# Shaping a minibinder for a KTSC domain-containing protein

The starting design is an 81-residue minibinder that lays its second and third helices against the helices and loops of a KTSC domain-containing protein.

Target: MKRYRNLDGNSGVTAYECGDGFIRIRFINGDTYEYTDEATGPEHVANLRQLARAGRGLATYVSRFVHDDYARKF

Starting binder: LSEEELRLISELTPSEATIIVNFFGRLQEEGLFDGMSGEIFNRVMEEAFVEYVRLRKAGKSEKEIFRVFKRMAKRYRRLSQ

The predicted pose of the binder on its target:
Amino acid sequence: MKRYRNLDGNSGVTAYECGDGFIRIRFINGDTYEYTDEATGPEHVANLRQLARAGRGLATYVSRFVHDDYARKF
Amino acid sequence: LSEEELRLISELTPSEATIIVNFFGRLQEEGLFDGMSGEIFNRVMEEAFVEYVRLRKAGKSEKEIFRVFKRMAKRYRRLSQ
Repeated sequence: MKRYRNLDGNSGVTAYECGDGFIRIRFINGDTYEYTDEATGPEHVANLRQLARAGRGLATYVSRFVHDDYARKF
Repeated sequence: LSEEELRLISELTPSEATIIVNFFGRLQEEGLFDGMSGEIFNRVMEEAFVEYVRLRKAGKSEKEIFRVFKRMAKRYRRLSQ
């Protein structure tokens, strides 16, 4: 996984992994969620990847648009 | 956010969310979020979601909406110092 830069300094996201049609997001509590084109929607997955690479706004986007629409929780 | 603001955000389609994210990407590339606190950035992002819906309902074009977002970012950037 890549380290989330957390440019905001207040995000609960620690790491992410981008792949074709998915993103995995690790939170500070140790949980990892996988979002996919099928479960979450291709537009949301693409947006999540863009925000993850940008280093800010990722957790806010999940809260407002994605909610609990993950494919898997590890 | 108020209940009305949350209801407005719930109207955003995935395609509209992409437009907003792309606008924020362009603003970040211009440096408008450099040095902005996370608290202020979160306010800008949440306000932008609400304002997109309001401006769309008022018949504004994407170009007009981007100009509003840019003014908003500049205003909050001054506030965050």

Binder A17, V21, M45 and F49 cover a largely hydrophobic patch around target L51, Y61 and F65. The binder loop preceding helix 3 hydrogen-bonds to target R56, and binder E46 forms a salt bridge with target R64.

Nothing here is measured; every structure and outcome is predicted. Each variant is built from the template, the best design so far, and compared with it. All mutations are in the binder.

## 1. N22Q, G38Q, M45F

Would N22Q, G38Q and M45F make the binder better? Probably, yes, and this variant becomes the template. In helix 3, F45 keeps methionine's contacts with target L51, G57 and T60 and adds Y61, suggesting that the ring fills the patch more fully. Binder Q22 and Q38 lose their predecessors' hydrogen bonds to target Q50 and D8, respectively. No mutation's share is isolated.

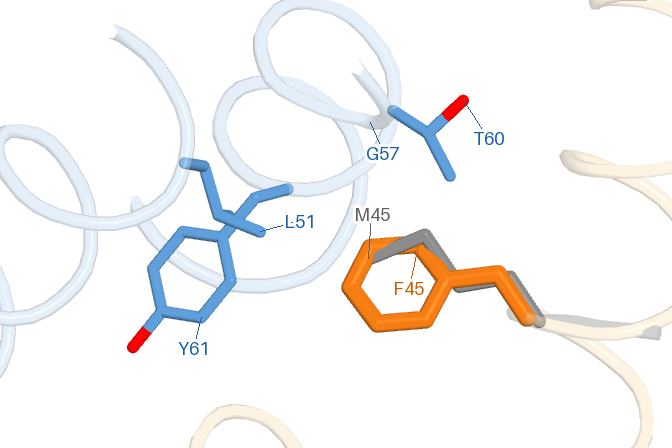
M45F beside target L51, G57, T60 and Y61, with the old side chain gray, the new orange and the target blue. The close-ups each come from a single predicted structure, whose polar contacts are dashed; the text counts only contacts that most of the models share.

## 2. L6Y, I9M, M36H

Do L6Y, I9M and M36H improve recognition of the target? No, predicted recognition worsens sharply. In helix 1, M9 settles against target R64 and F65, while binder Y6 stays peripheral. Loop residue H36 loses the backbone hydrogen bond to target R56, and binder F33 stops resting against that arginine, so a disturbed loop may contribute.

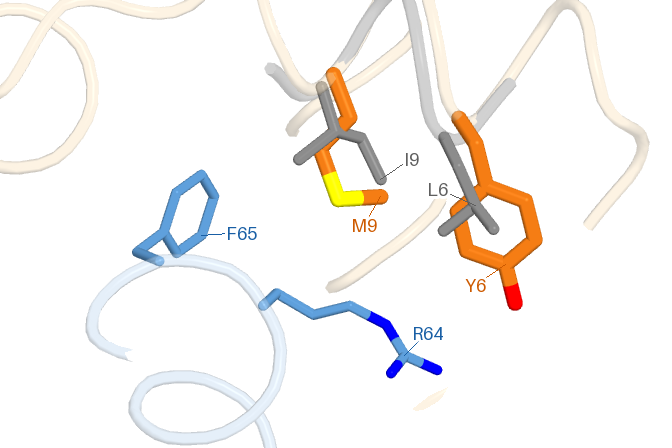
I9M and L6Y near target R64 and F65.

## 3. Q38E, F45V

Is binding enhanced by Q38E with F45V? No, it is predicted to be greatly diminished, and no reliable binding arrangement emerges. Valine is probably too short to span target L51 and Y61 as phenylalanine does, and binder E38 may be repelled by target D8.

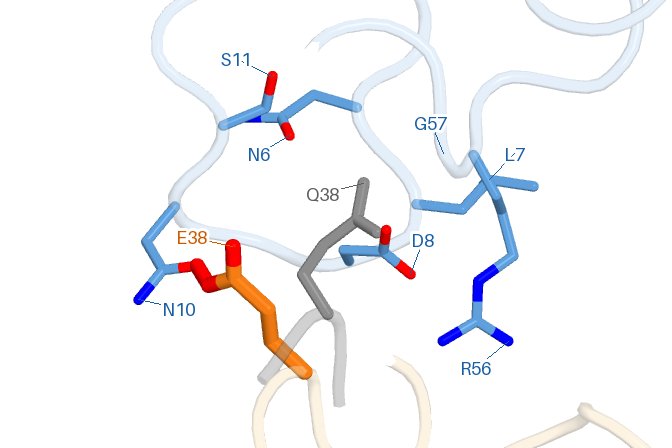
Q38E near target D8, S11 and R56.

## 4. A17I, F49L

Would A17I and F49L be expected to raise or lower binding? Lower it, most likely by a lot. I17, in helix 2, still meets target Y61 and F65, but binder L49 loses target R64. Binder F45 also parts from target L51 and Y61, perhaps because the bulkier isoleucine changes how the helices sit.

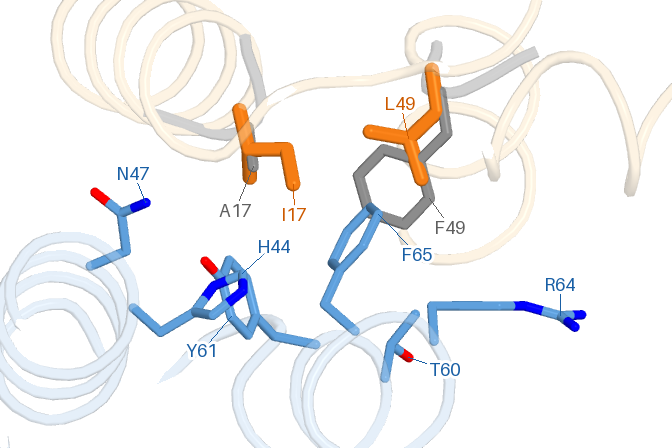
A17I and F49L with target Y61, R64 and F65.

## 5. L6I, A17G, Q38N

Would L6I, A17G and Q38N make the binder better? Probably not; it looks far worse. N38 gains hydrogen bonds to target N6, D8 and R56, but binder G17, lacking alanine's methyl group, only grazes target Y61 and F65. Glycine may also loosen helix 2. Binder I6 makes no lasting contact.

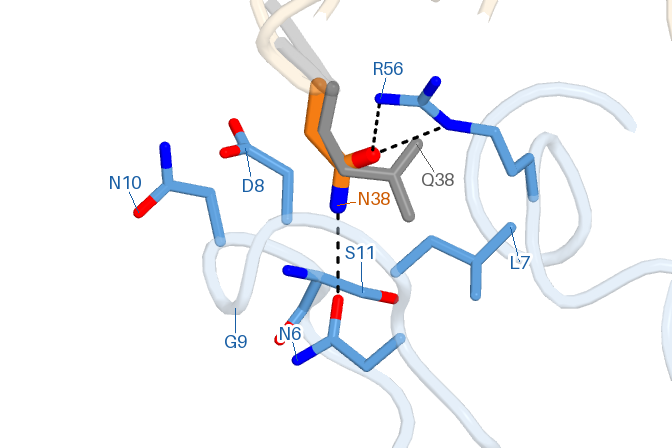
Q38N with target N6, D8, N10 and R56.

## 6. I9E, S15T, S37N

Do I9E, S15T and S37N confer better recognition? No, modelled recognition worsens. E9 gains a salt bridge to target R64, while binder T15 and N37 make little or no contact. Binder A17 and F41 lose their packing against target F65 and G57, respectively, which a new charge pair may not repay.

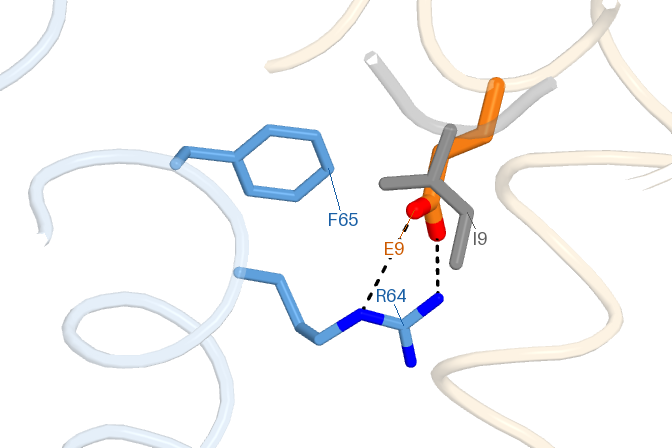
I9E beside target R64 and F65.

## 7. L12M, A17Q, E46R

Is binding enhanced by L12M, A17Q and E46R? No, predicted binding falls steeply, and the binder cannot be placed with confidence. R46 probably turns the attraction to target R64 into repulsion. Binder Q17 brings polar bulk to a spot facing target Y61 and F65, and L12M alters another partner of that F65.

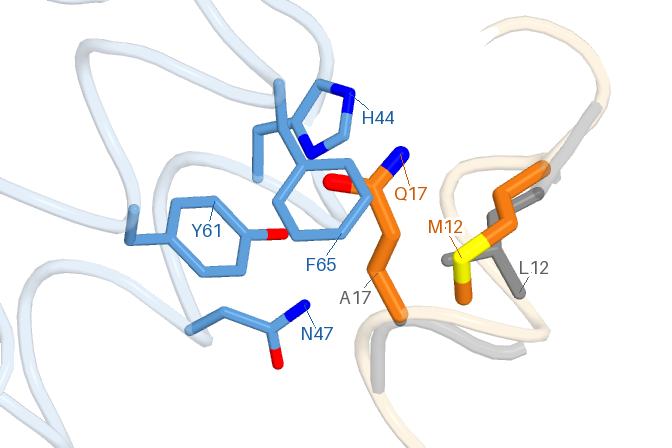
A17Q and L12M laid onto the template's pose, near target Y61 and F65.

## 8. G25L, F49M

Should G25L and F49M raise or lower binding? Raise it, the prediction says, and this variant becomes the template. In helix 2, L25 lies against target Q50, which glycine hardly reaches, taking over that contact from binder V21. Flexible M49 preserves the contacts with target R64 and F65, and binder Q28 gains a hydrogen bond to target R56. Either mutation could be responsible.

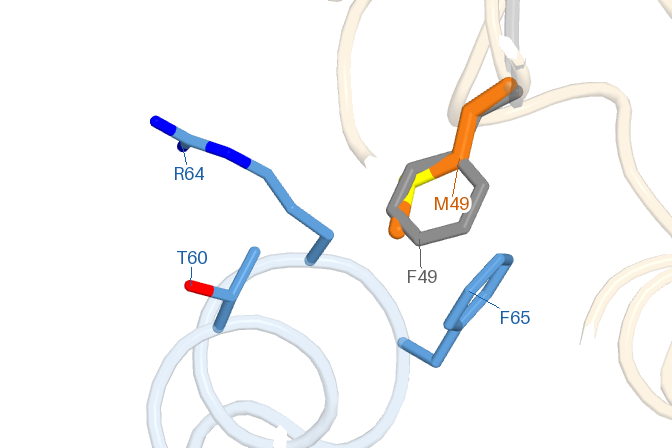
F49M with target T60, R64 and F65.

## 9. G35Y, F41W

Would G35Y and F41W make the binder better? Probably not; it looks about the same, so the template stays. W41 covers target R56 and G57 as phenylalanine does, suggesting room for a larger ring, while binder Y35 finds no steady partner. Binder Q38 gains hydrogen bonds as Q28 loses them, possibly an even trade.

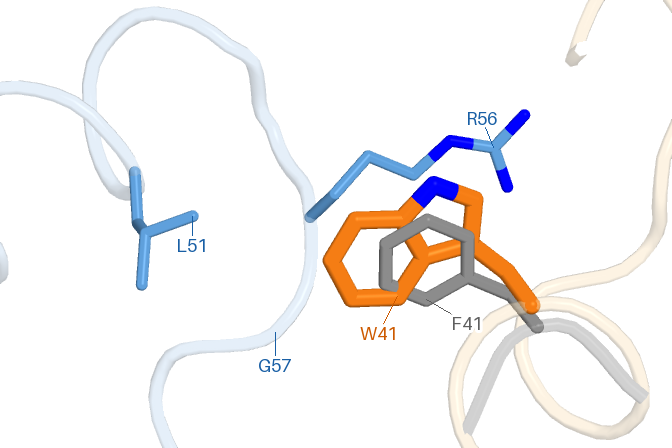
F41W with target L51, R56 and G57.

## 10. S37Q, F45V

Do S37Q and F45V improve recognition? No, computed recognition is much worse. V45 gives up target L51, G57 and Y61 and merely brushes T60. The binder's loop position 37 loses only a faint contact with target D8, so a gap in the hydrophobic center is the likelier cause.

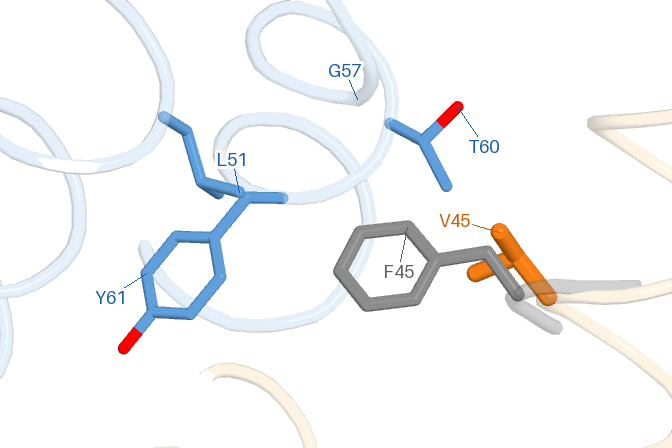
F45V with target L51, G57, T60 and Y61.

## 11. I9Y, A17H, S37Y

Is binding enhanced by I9Y, A17H and S37Y? No, it is expected to drop greatly, and no dependable complex is found. Histidine may not fit where alanine meets target Y61 and F65, although the new tyrosines, at positions near target R64 and D8, could also interfere.

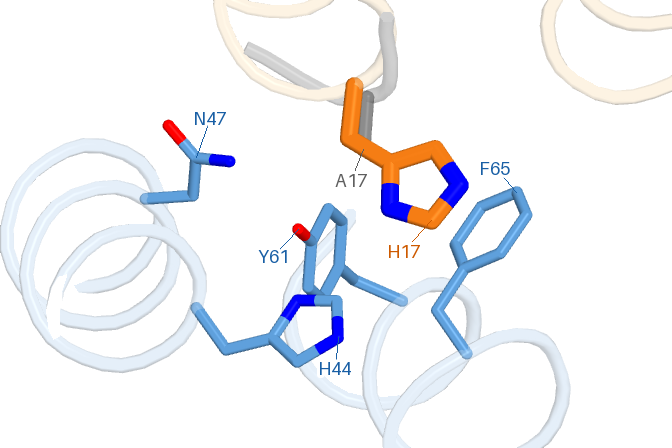
A17H with target H44, N47, Y61 and F65.

## 12. L1M, S37T, N42D

Would L1M, S37T and N42D be expected to raise or lower binding? Raise it, most likely, making this the new template. D42 keeps asparagine's hydrogen bond to target T60, and binder M1 and T37 remain marginal. Binder M36 loses its backbone bond to target R56, so the contacts do not explain the gain.

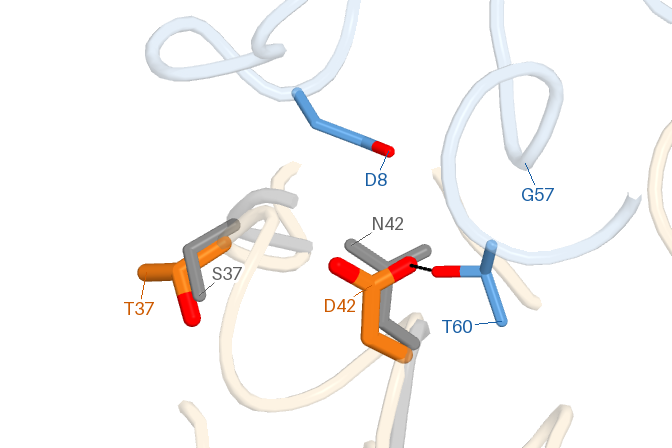
N42D and S37T near target D8, G57 and T60.

## 13. Q28R, F33N, F41H

Would Q28R, F33N and F41H make the binder better? Probably not; it looks worse. R28 loses glutamine's hydrogen bonds to target A54 and R56. Binder N33 keeps its backbone bond to that arginine but not the packing, and binder H41 loses target G57. This region seems to prefer hydrophobic rings alongside the arginine.

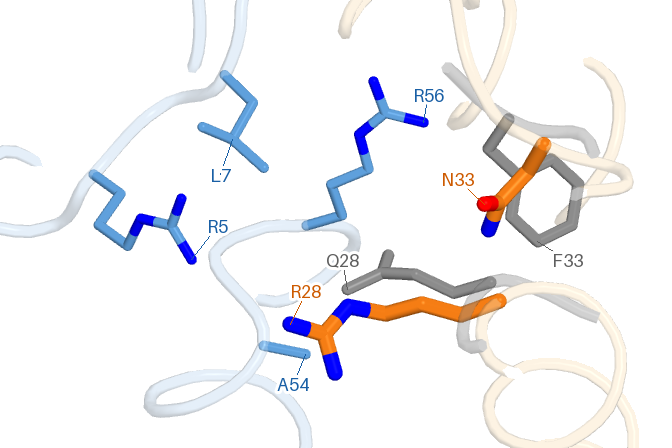
Q28R and F33N with target A54 and R56.

## 14. L6P, F33Y

Do L6P and F33Y confer better recognition? No, predicted recognition declines. Y33 engages target R56 just as phenylalanine does, though binder F41 loses target G57. Binder P6 gives up a light touch on target R64 and, lacking a backbone NH, may distort helix 1.

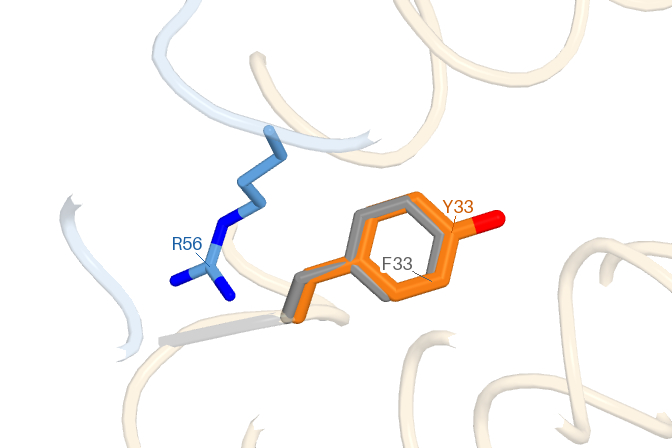
F33Y beside target R56.

## 15. M1R, Q38M, F41R

Is binding enhanced by M1R, Q38M and F41R? No, modelled binding is much diminished. R41 forms a salt bridge with target D8 but leaves target G57 and sits close to target R56, where like charges probably repel. Binder M38 cannot keep glutamine's hydrogen bond to the target S11 backbone, and binder R1 stays peripheral.

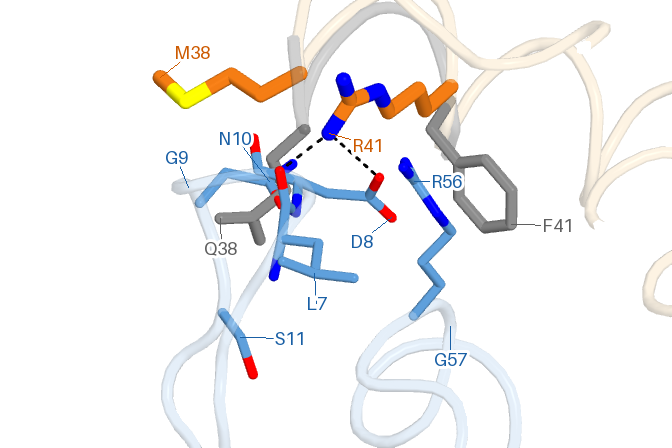
Q38M and F41R with target D8, S11, R56 and G57.

## 16. Q28Y, Q38R, F45L

Should Q28Y, Q38R and F45L raise or lower binding? Lower it considerably, by prediction. L45 retains only target T60, apparently leaving the hydrophobic patch underfilled. Binder Y28 trades hydrogen bonds with target A54 and R56 for one with D8, while binder R38 bonds to the backbone of target N10 instead of S11.

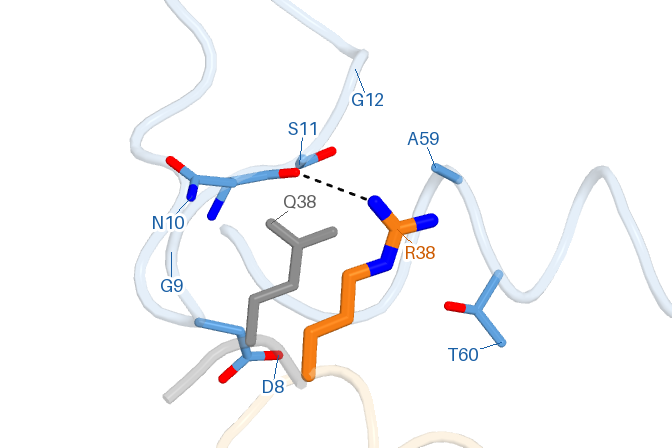
Q38R with target D8, N10 and S11.

## The best design and what the target wants

The best design is variant 12, predicted to be far better than the start, with a confidently modelled interface. It carries L1M, N22Q, G25L, S37T, G38Q, N42D, M45F and F49M.

Final binder: MSEEELRLISELTPSEATIIVQFFLRLQEEGLFDGMTQEIFDRVFEEAMVEYVRLRKAGKSEKEIFRVFKRMAKRYRRLSQ

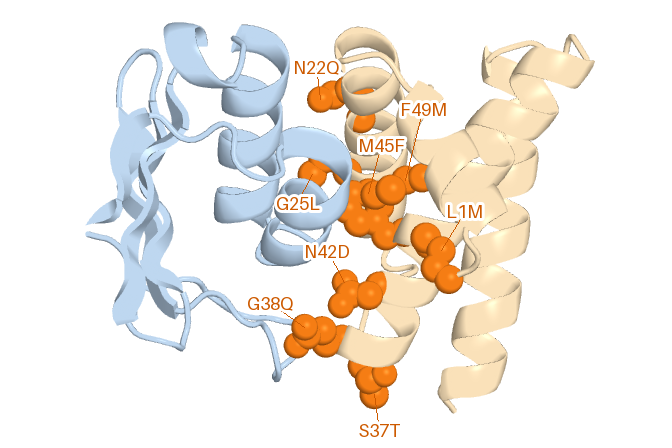
The final complex, with the target pale blue, the binder pale orange and the mutated side chains as orange spheres.

Because the mutations come in groups, preferences at single positions are inferences. The predictions favor a hydrophobic center, with phenylalanine at binder position 45 reaching target L51 and Y61, and alanine at binder position 17 against target Y61 and F65. Binder V21, L25 and M49 extend this surface.

Around target R56, they favor hydrophobic aromatic rings at binder positions 33 and 41. Glutamines at binder positions 28 and 38 supply hydrogen bonds to the target's backbone, while binder D42 and E46 pair with target T60 and R64, respectively.

The predictions argue against valine or leucine at binder position 45, larger or smaller residues at 17, proline in helix 1, and positive charge facing target R56 or R64. New polar contacts do not appear to make up for lost central packing.